The target is a STAS/SEC14 domain-containing protein from Cesiribacter, and the binder is a minibinder of 64 residues.

Target sequence: MSVLVAGEVLLQESYVEITYSSREKIIIARWKGFLTVEQTRRGCELMSKVIAEKGLSRHLSDHAELRILGREVQEYLVGTWFYEVERLGLRKIAVRVAADIFAKATVQKVNTEQQYGQLSITTFGSCDAAVKWLKQEEES

Starting binder sequence: MSEEKAEEAVRVFQARHRELLREHRAARRAAAGGDPEVIEEIDRRYRGERLLAFLRFLQELQNN

Here is the predicted structure of the unmutated complex.
Amino acid sequence: MSVLVAGEVLLQESYVEITYSSREKIIIARWKGFLTVEQTRRGCELMSKVIAEKGLSRHLSDHAELRILGREVQEYLVGTWFYEVERLGLRKIAVRVAADIFAKATVQKVNTEQQYGQLSITTFGSCDAAVKWLKQEEES
Amino acid sequence: MSEEKAEEAVRVFQARHRELLREHRAARRAAAGGDPEVIEEIDRRYRGERLLAFLRFLQELQNN
């Protein structure tokens, strides 16, 4: 079970729920369905404001119920948002995917650990694994 | 999802990664001894493109 308690709900839409866990200092997005660039930008811009305001360094992006992360959305994240939040002080993003997708990547021996400047982005098959990693000291 | 489709997604991702490595190496050689900020941008571009290839790979696994 995720140790992320019911935090403050910052945005509740059909395509995303964004919460902030003040105890863990993690901002969380649970994405659902088919995302447009506009929907992604709305959630991400809100998260940027909260990251800046609270000095957050850790983010959980839950994709378990996400069906399509389209090319334009991927380009927005990599080309705009990851650069922005790295400059705001974000250091770790855990991406949770469905367990079967994670297992497929593991069987094929694809490295799920990615780096973008000072931002570490790592993929997990469960929220528990993601949260454990987010709580670790960054380093080494 | 079939193992064949997962293996194909891996081949596409790794081929793209090899291409990006070649391009990154060439850009670093062209900028050797230059402005550290230019070198930093070359490295950031490589890591951004690699991350984009990885996200496309994950989507391919989900599509199958």

The structures and binding effects described here are all computed; none is measured.

Against the parent sequence, which at this point is the starting binder, R47F/L51I/F57E/Q62L likely loses on binding, and by a wide margin. All four positions lie on the binder's helix 2. In the parent sequence, L51 packs against target V78, F82, Q114, Y116 and I121, F57 against A105 and V110, and Q62 hydrogen-bonds to the backbone of L66 and R67, while R47 makes only slight contact. The mutant has no reliable predicted placement, so its new contacts cannot be read. Glutamate at 57 would put a charge in a nonpolar contact, which may contribute. The parent sequence is kept.

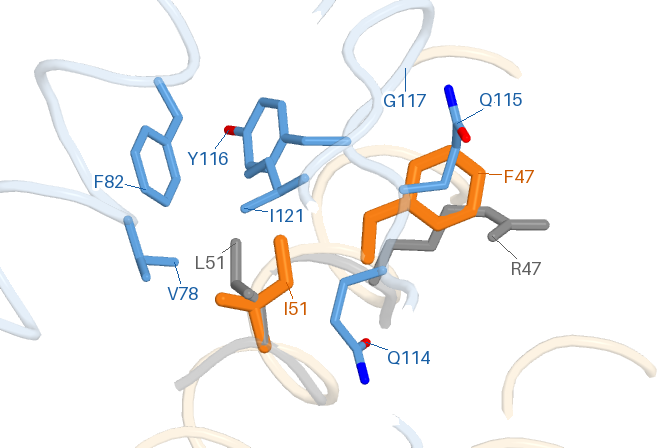
Close-up of L51I and R47F near target V78, F82, Y116 and I121, with the old side chains gray, the new ones orange and the target's residues blue. Dashes in these pictures mark polar contacts in a single prediction; the description keeps to bonds found in a majority of the models.

R44S/L52A/Q62M is a predicted loss for binding, a plain one. On helix 2, R44 packs on target Y83 and Y116 and pairs with the acid E86; S44 makes no steady contact. L52 packs on Q74, E75 and V78, but A52 only grazes Q74 and V78. M62 still packs on L66 and I101, without the hydrogen bonds that Q62 makes to the target backbone. The shorter side chains at 44 and 52 probably leave contacts unfilled, though the three replacements are not separated. The parent sequence stays in place.

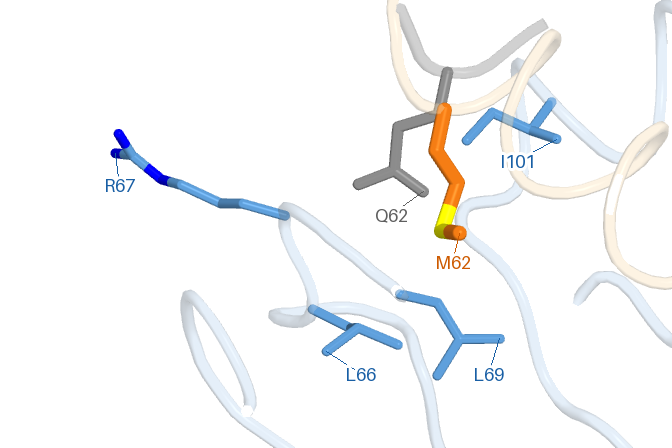
Close-up of Q62M near target L66, R67, L69 and I101.

With M1E/R56L/Q59F tried, binding to the target drops plainly, per model. M1, in the loop before helix 1, packs on target K104, and E1 holds no steady contact there. On helix 2, R56 gives up its salt bridge with E75; L56 packs on Q74 instead, and its backbone hydrogen-bonds to the same residue. F59 still packs on I68 but loses the hydrogen bonds that Q59 makes to the backbone of R67 and L69. The lost polar contacts likely outweigh the added nonpolar surface. The parent sequence is unchanged.

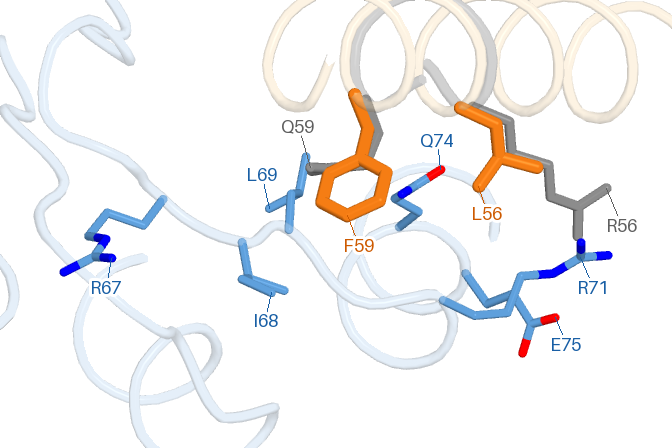
Close-up of Q59F and R56L near target R67, I68, L69, Q74 and E75.

For M1G/L55R/R56K/Q59E, binding is predicted to deteriorate sharply versus the parent sequence. L55, on helix 2, packs on target Q74, and the other three positions supply the K104 packing, the E75 salt bridge and the backbone hydrogen bonds described above. The model gives no dependable position for the mutant's side chains. L55R replaces a nonpolar side chain with a charged one, a plausible source of trouble, but no single replacement can be blamed. The mutant is not carried forward.

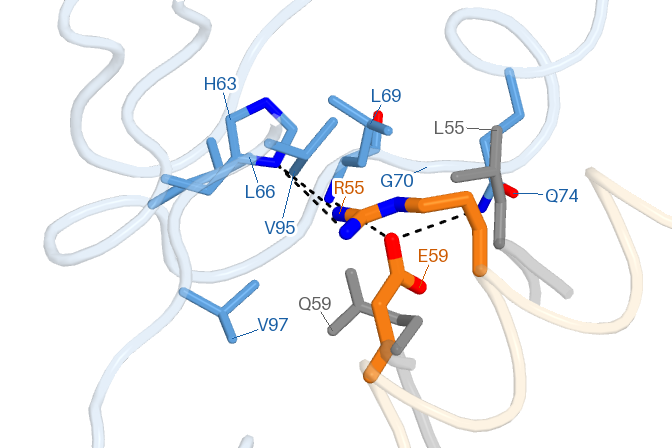
Close-up of Q59E and L55R near target L66, L69, Q74 and V95.

Predicted binding verdict, G48D/R56D/Q62N in the binder: improved, by a large step. All three replacements are on helix 2. G48 scarcely meets target V78 and Y116, whereas D48 packs on V78 and Y83 and hydrogen-bonds to Y83. D56 gives up the salt bridge with E75 and just brushes Q74; N62 keeps a hydrogen bond to the backbone of L66 but not the one to R67. The pose shifts, and the unchanged R47 now packs on Y83 and forms a salt bridge with E86. This new pairing of opposite charges may help offset the lost contacts, although the three replacements are not tested apart. The mutant becomes the parent sequence.

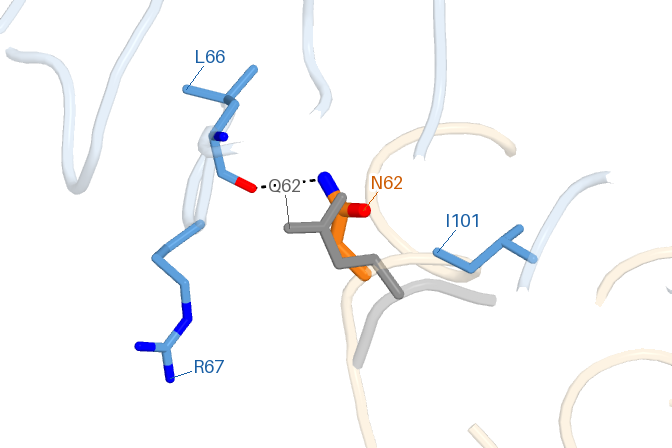
Close-up of Q62N near target L66, R67 and I101.

Predicted affinity annotation (E3Q/E7K/L51E/D56E): a large decline from the parent sequence. On helix 1, E3 lightly touches target K104 and T106, and E7 packs on T106. On helix 2, L51 packs on V78, F82 and Y116, while D56 has only slight contact with Q74. No trustworthy arrangement emerges for the mutant. A charged glutamate at 51 would sit poorly among those largely nonpolar neighbors, which is a likely contributor. The parent sequence from the previous step remains.

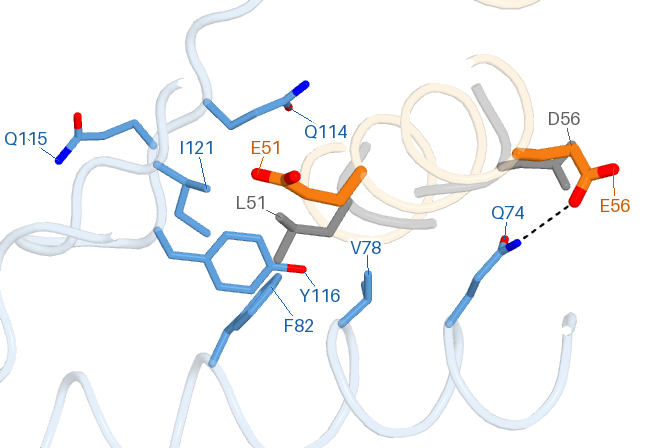
Close-up of L51E and D56E near target Q74, V78, F82, Y116 and I121.

Against the parent sequence, V10R/R47D/L51S likely loses on binding, again heavily. V10, on helix 1, packs on target T106, V107 and V110; R10 keeps only V107. On helix 2, R47 gives way to D47, which lightly touches Q115 and Y116 and has no salt bridge with E86. S51 gains hydrogen bonds to Q114 and Y116 but loses F82. The pose also moves, and D56 now pairs with R71. Reversing the charge at 47 removes an attraction to E86, a likely part of the loss. The parent sequence is retained.

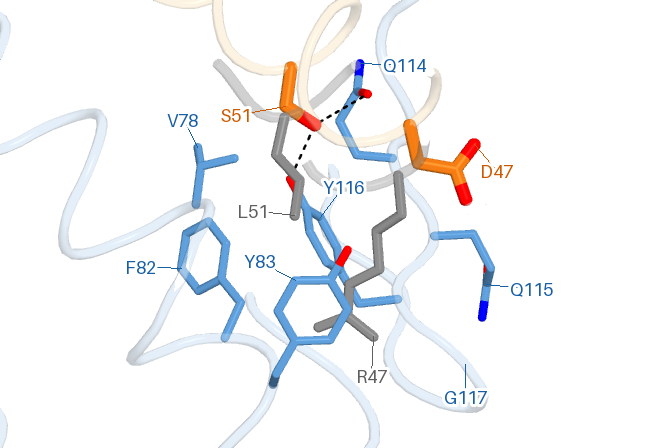
Close-up of L51S and R47D near target V78, F82, Y83, Q114 and Y116.

E7Q/L51A/L52F/Q59A is a predicted gain for binding, a plain one. Q7, on helix 1, makes lighter contact with target K104 and T106 than E7 does. On helix 2, A51 keeps V78 and Y116 but drops F82, while F52 holds Q74, E75 and V78 and adds R71. A59 packs on L69 without the backbone hydrogen bonds of Q59. Elsewhere, D56 now hydrogen-bonds to Q74, and A6 and V10 reach A105. The larger aromatic surface at 52 is a reasonable explanation, but the replacements arrive together. This mutant is the new parent sequence.

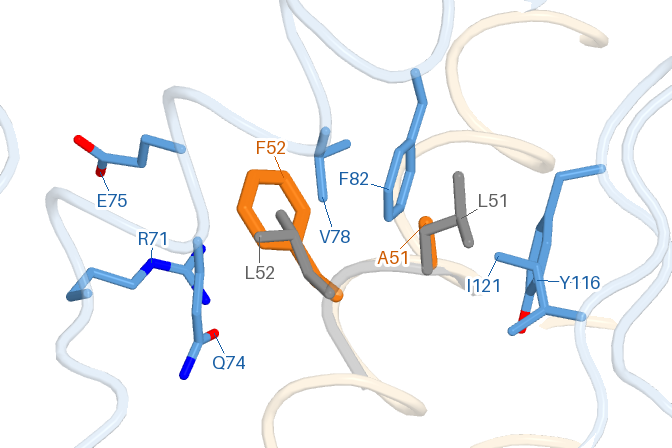
Close-up of L52F and L51A near target R71, Q74, E75, V78 and Y116.

With A9I/E40A/R50M tried, binding to the target holds steady, per model. A9 on helix 1 and E40 on helix 2 have no steady target contact before or after. R50, on helix 2, packs on target Y116 and hydrogen-bonds to the backbone of Q115. M50 still packs on Y116, and its own backbone now hydrogen-bonds to that residue. Retained packing on Y116 may compensate for the lost arginine hydrogen bond. D56 also loses its hydrogen bond to Q74 without a predicted net cost. The parent sequence is kept.

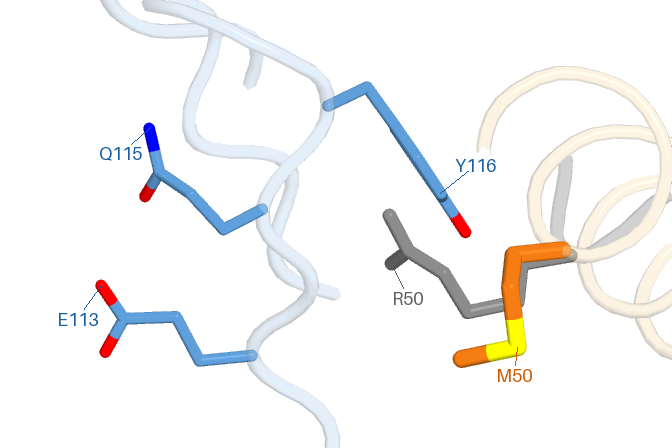
Close-up of R50M near target E113, Q115 and Y116.

For F13W/L21S/N62I, predicted binding holds steady versus the parent sequence. On helix 1, F13 packs on target V110, while W13 packs on N111, T112 and Q114; L21 and S21 both lack steady target contact. On helix 2, N62 lightly touches H63, L66 and R67, whereas I62 packs on all three and on L69. The extra nonpolar contact at 62 brings no net predicted gain, perhaps because other contacts shift: D56 again loses its hydrogen bond to Q74. The mutant is not carried forward.

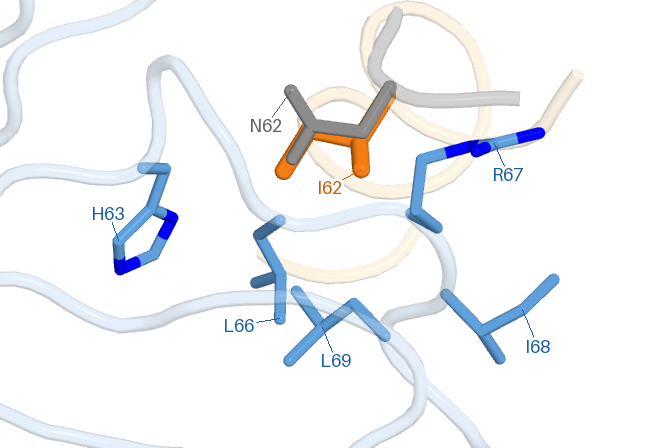
Close-up of N62I near target H63, L66, R67 and L69.

Predicted binding verdict, R47F/F52L/N62R in the binder: worsened, by a large amount. All three positions are on helix 2. R47 packs on target Y83 and Y116 and pairs with E86, F52 packs on R71, Q74, E75 and V78, and N62 has light contact with H63, L66 and R67. The mutant's contacts cannot be placed with confidence. Phenylalanine at 47 has no charge to offer E86, which may matter, but the replacements at 52 and 62 may matter too. The parent sequence remains.

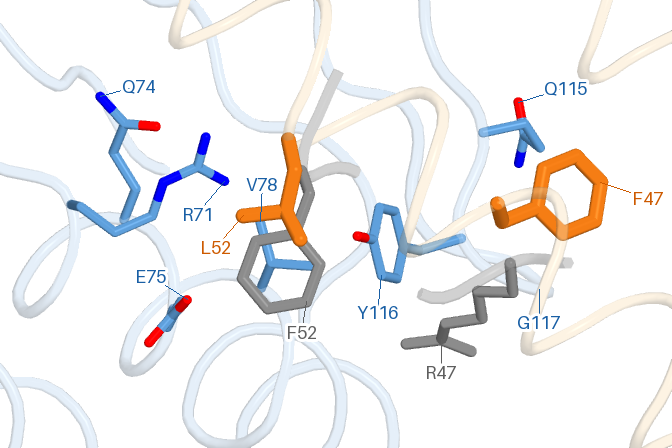
Close-up of F52L and R47F near target R71, Q74, E75, V78 and Y116.

Predicted affinity annotation (D48L/L58Q/N63P/N64D): a large decline from the parent sequence. On helix 2, D48 packs on target V78 and Y83 and hydrogen-bonds to Y83, while L58 packs on V95. N63 and N64, in the loop at the chain's end, lightly touch R67. The prediction leaves the mutant's interface unresolved. Leucine at 48 cannot make the side-chain hydrogen bond available to aspartate, one possible reason among several. The parent sequence is unchanged.

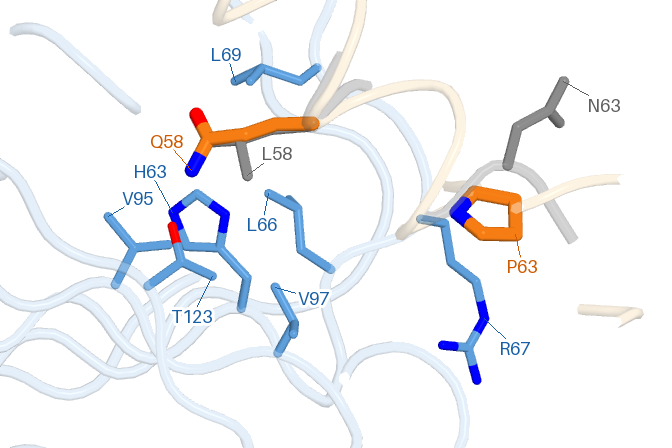
Close-up of L58Q and N63P, with the mutant laid onto the earlier design's pose, near target H63, L66, R67, V95 and V97.

Against the parent sequence, S2G/L55M/A59E/L61F likely loses on binding, plainly but not drastically. In the first loop, G2 touches target K104 as lightly as S2 does. On helix 2, M55 keeps the packing of L55 on Q74, L77 and F82, E59 adds a hydrogen bond to the backbone of L69, and F61 adds V107 to the I101 contact. Contacts disappear on the other side: M1 loses its backbone hydrogen bond to K104, and A6 and V10 lose A105. The local changes alone do not explain the result. The parent sequence stays.

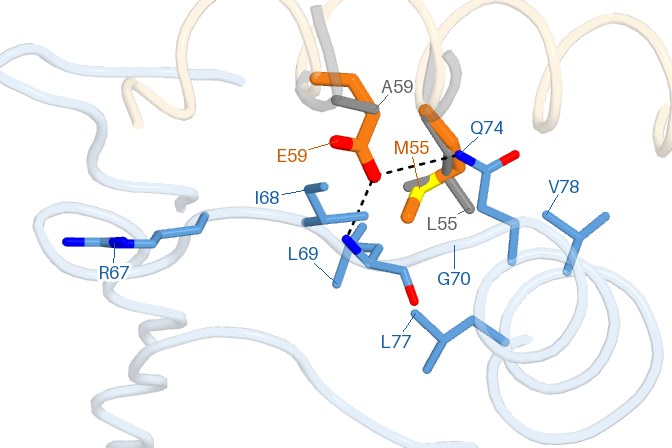
Close-up of L55M and A59E near target R67, L69, Q74 and L77.

R47D/R50N/F57V is a predicted loss for binding, and a large one. The binder adopts a different pose on the target. On helix 2, D47 loses Y83, Y116 and E86 and only skims R67 and I68. N50 gives up Q115 and Y116 for hydrogen bonds to Q74 and the backbone of L69, and V57 lacks the V110 packing of F57. The loss of positive charge at 47 likely weakens the original arrangement near E86. The mutant is not carried forward.

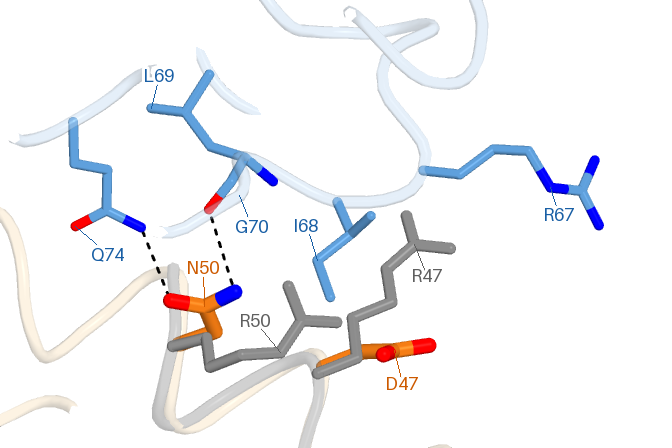
Close-up of R47D and R50N, with the old binder laid onto the new pose, near target R67, I68, L69 and Q74.

With R47F/F57Y/L58Y tried, binding to the target drops steeply, per model. In the parent sequence, these helix 2 positions supply the pairing with target E86, packing on V110 and packing on V95, respectively. The mutant's replacement contacts remain uncertain. Both tyrosines bring a polar hydroxyl to positions that pack on valine, a possible disadvantage alongside the lost charge at 47. The parent sequence is retained.

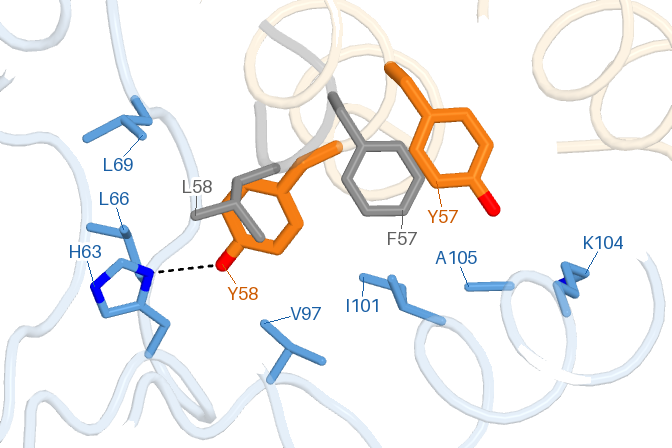
Close-up of L58Y and F57Y near target L66, V97, I101 and A105.

For F13N/R47F/R50F/N62D, binding is predicted to deteriorate greatly versus the parent sequence. N13, on helix 1, loses the packing of F13 on target V110. On helix 2, F47 packs on F82, Y116 and G117 but has no salt bridge with E86; F50 keeps Y116 without the hydrogen bond to the Q115 backbone. D62 gains a hydrogen bond to H63. Added aromatic packing apparently does not replace the lost polar and charged contacts. The parent sequence remains.

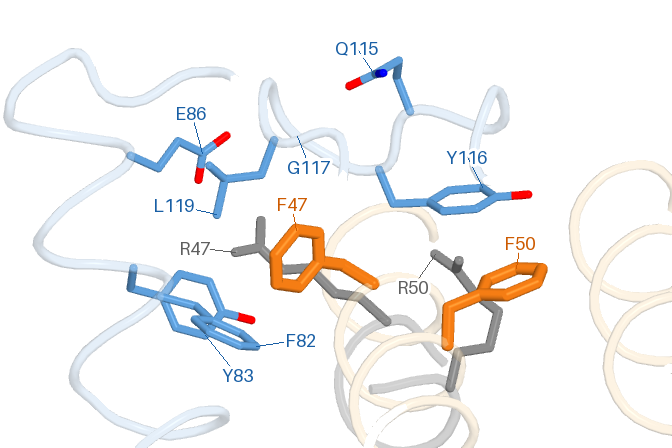
Close-up of R47F and R50F near target F82, Y83, E86, Q115 and Y116.

Predicted binding verdict, F13Y/R47A/F52I in the binder: worsened, again by a large amount. Y13, on helix 1, trades packing on target V110 for a hydrogen bond to Q114. On helix 2, A47 barely reaches Y116 and cannot pair with E86, while I52 keeps R71, E75 and V78 but loses Q74. R50, though unchanged, loses its contacts with Q115 and Y116. Alanine's small, uncharged side chain at 47 is a likely contributor. The parent sequence is kept.

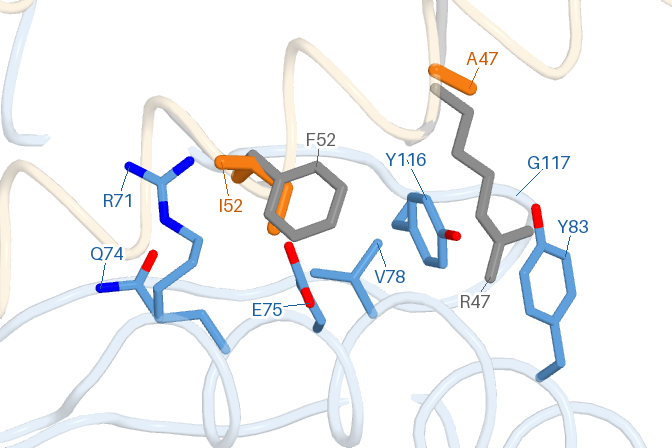
Close-up of F52I and R47A near target R71, Q74, E75, V78, Y83 and Y116.

Predicted affinity annotation (M1I/R50W/F52V/L61Y): a large decline from the parent sequence. M1, in the first loop, hydrogen-bonds through its backbone to target K104. On helix 2, R50 contacts Q115 and Y116, F52 packs on R71, Q74, E75 and V78, and L61 packs on I101. The model cannot place the mutant's interface securely. Valine offers less surface than phenylalanine at 52, which may contribute. The parent sequence is unchanged.

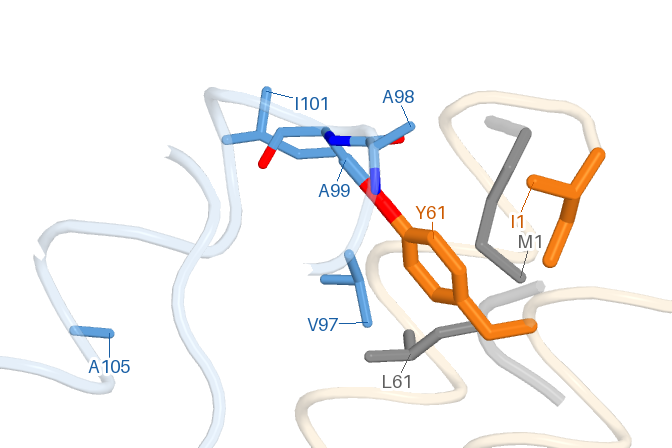
Close-up of L61Y and M1I near target V97, A98, A99, I101 and A105.

Against the parent sequence, A6F/R47Y/L58I likely loses on binding by a wide margin. F6, on helix 1, keeps target K104 and A105 and adds Q108. On helix 2, Y47 still packs on Y116 but loses Y83 and the salt bridge with E86, and I58 swaps the V95 packing for faint contact with H63, V97 and T123. E3 gains a salt bridge with K104, but this does not rescue the prediction. The uncharged tyrosine at 47 cannot replace arginine's pairing with E86, a likely factor. The mutant is not carried forward.

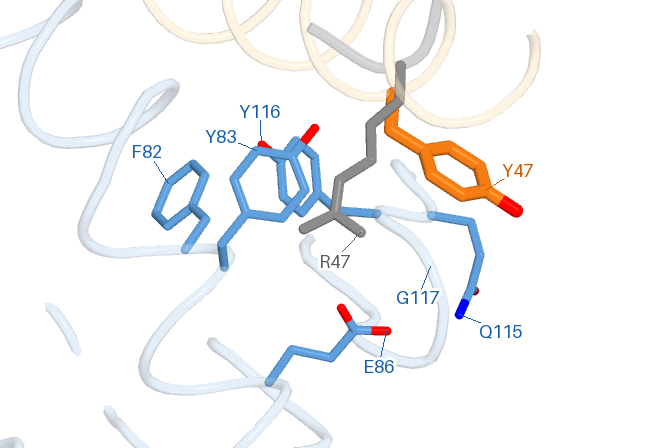
Close-up of R47Y near target F82, Y83, E86 and Y116.

The best design overall is therefore the E7Q/L51A/L52F/Q59A mutant, which also carries G48D/R56D/Q62N. It is predicted to bind far better than the starting binder.

Final binder sequence: MSEEKAQEAVRVFQARHRELLREHRAARRAAAGGDPEVIEEIDRRYRDERAFAFLDFLAELNNN

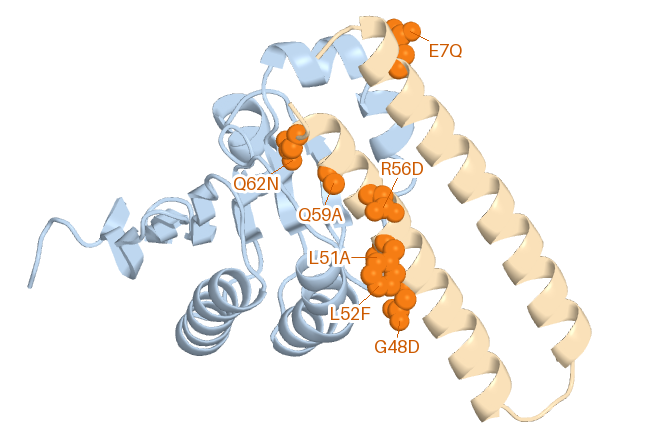
The whole final complex, with the target pale blue, the binder pale orange and the side chains that differ from the start shown as orange spheres.

The predictions favor a binder whose helix 2 carries most of the interface, supported by helix 1. Position 47 favors arginine, near target Y83, Y116 and E86: phenylalanine, tyrosine, alanine and aspartate all appear in mutants with large predicted losses, though never alone. Position 48 favors aspartate, which can hydrogen-bond to Y83. Position 52 favors phenylalanine against R71, Q74, E75 and V78; the smaller nonpolar replacements tried there all accompany losses. Beside it, alanine at 51 is acceptable, while glutamate and serine occur in poor mutants.

Positions 55, 57, 58 and 61 are best kept as leucine, phenylalanine, leucine and leucine, since every replacement tried there accompanies a predicted loss. At 50, arginine and methionine appear interchangeable, but asparagine, phenylalanine and tryptophan do not fare well in their combinations. At 59, alanine is favored over glutamate or phenylalanine. Position 62 is more tolerant: asparagine and isoleucine give similar predictions in their respective combinations. On helix 1, V10 and a large aromatic at 13, phenylalanine or tryptophan, suit the nonpolar surface around V110.

The main things to avoid are losing the positive charge at 47 and putting charge into the nonpolar contacts at 10, 51, 55 and 57. Gaining one contact is no guarantee of a better prediction. Because every mutant combines several replacements, these preferences remain provisional until each is tested alone.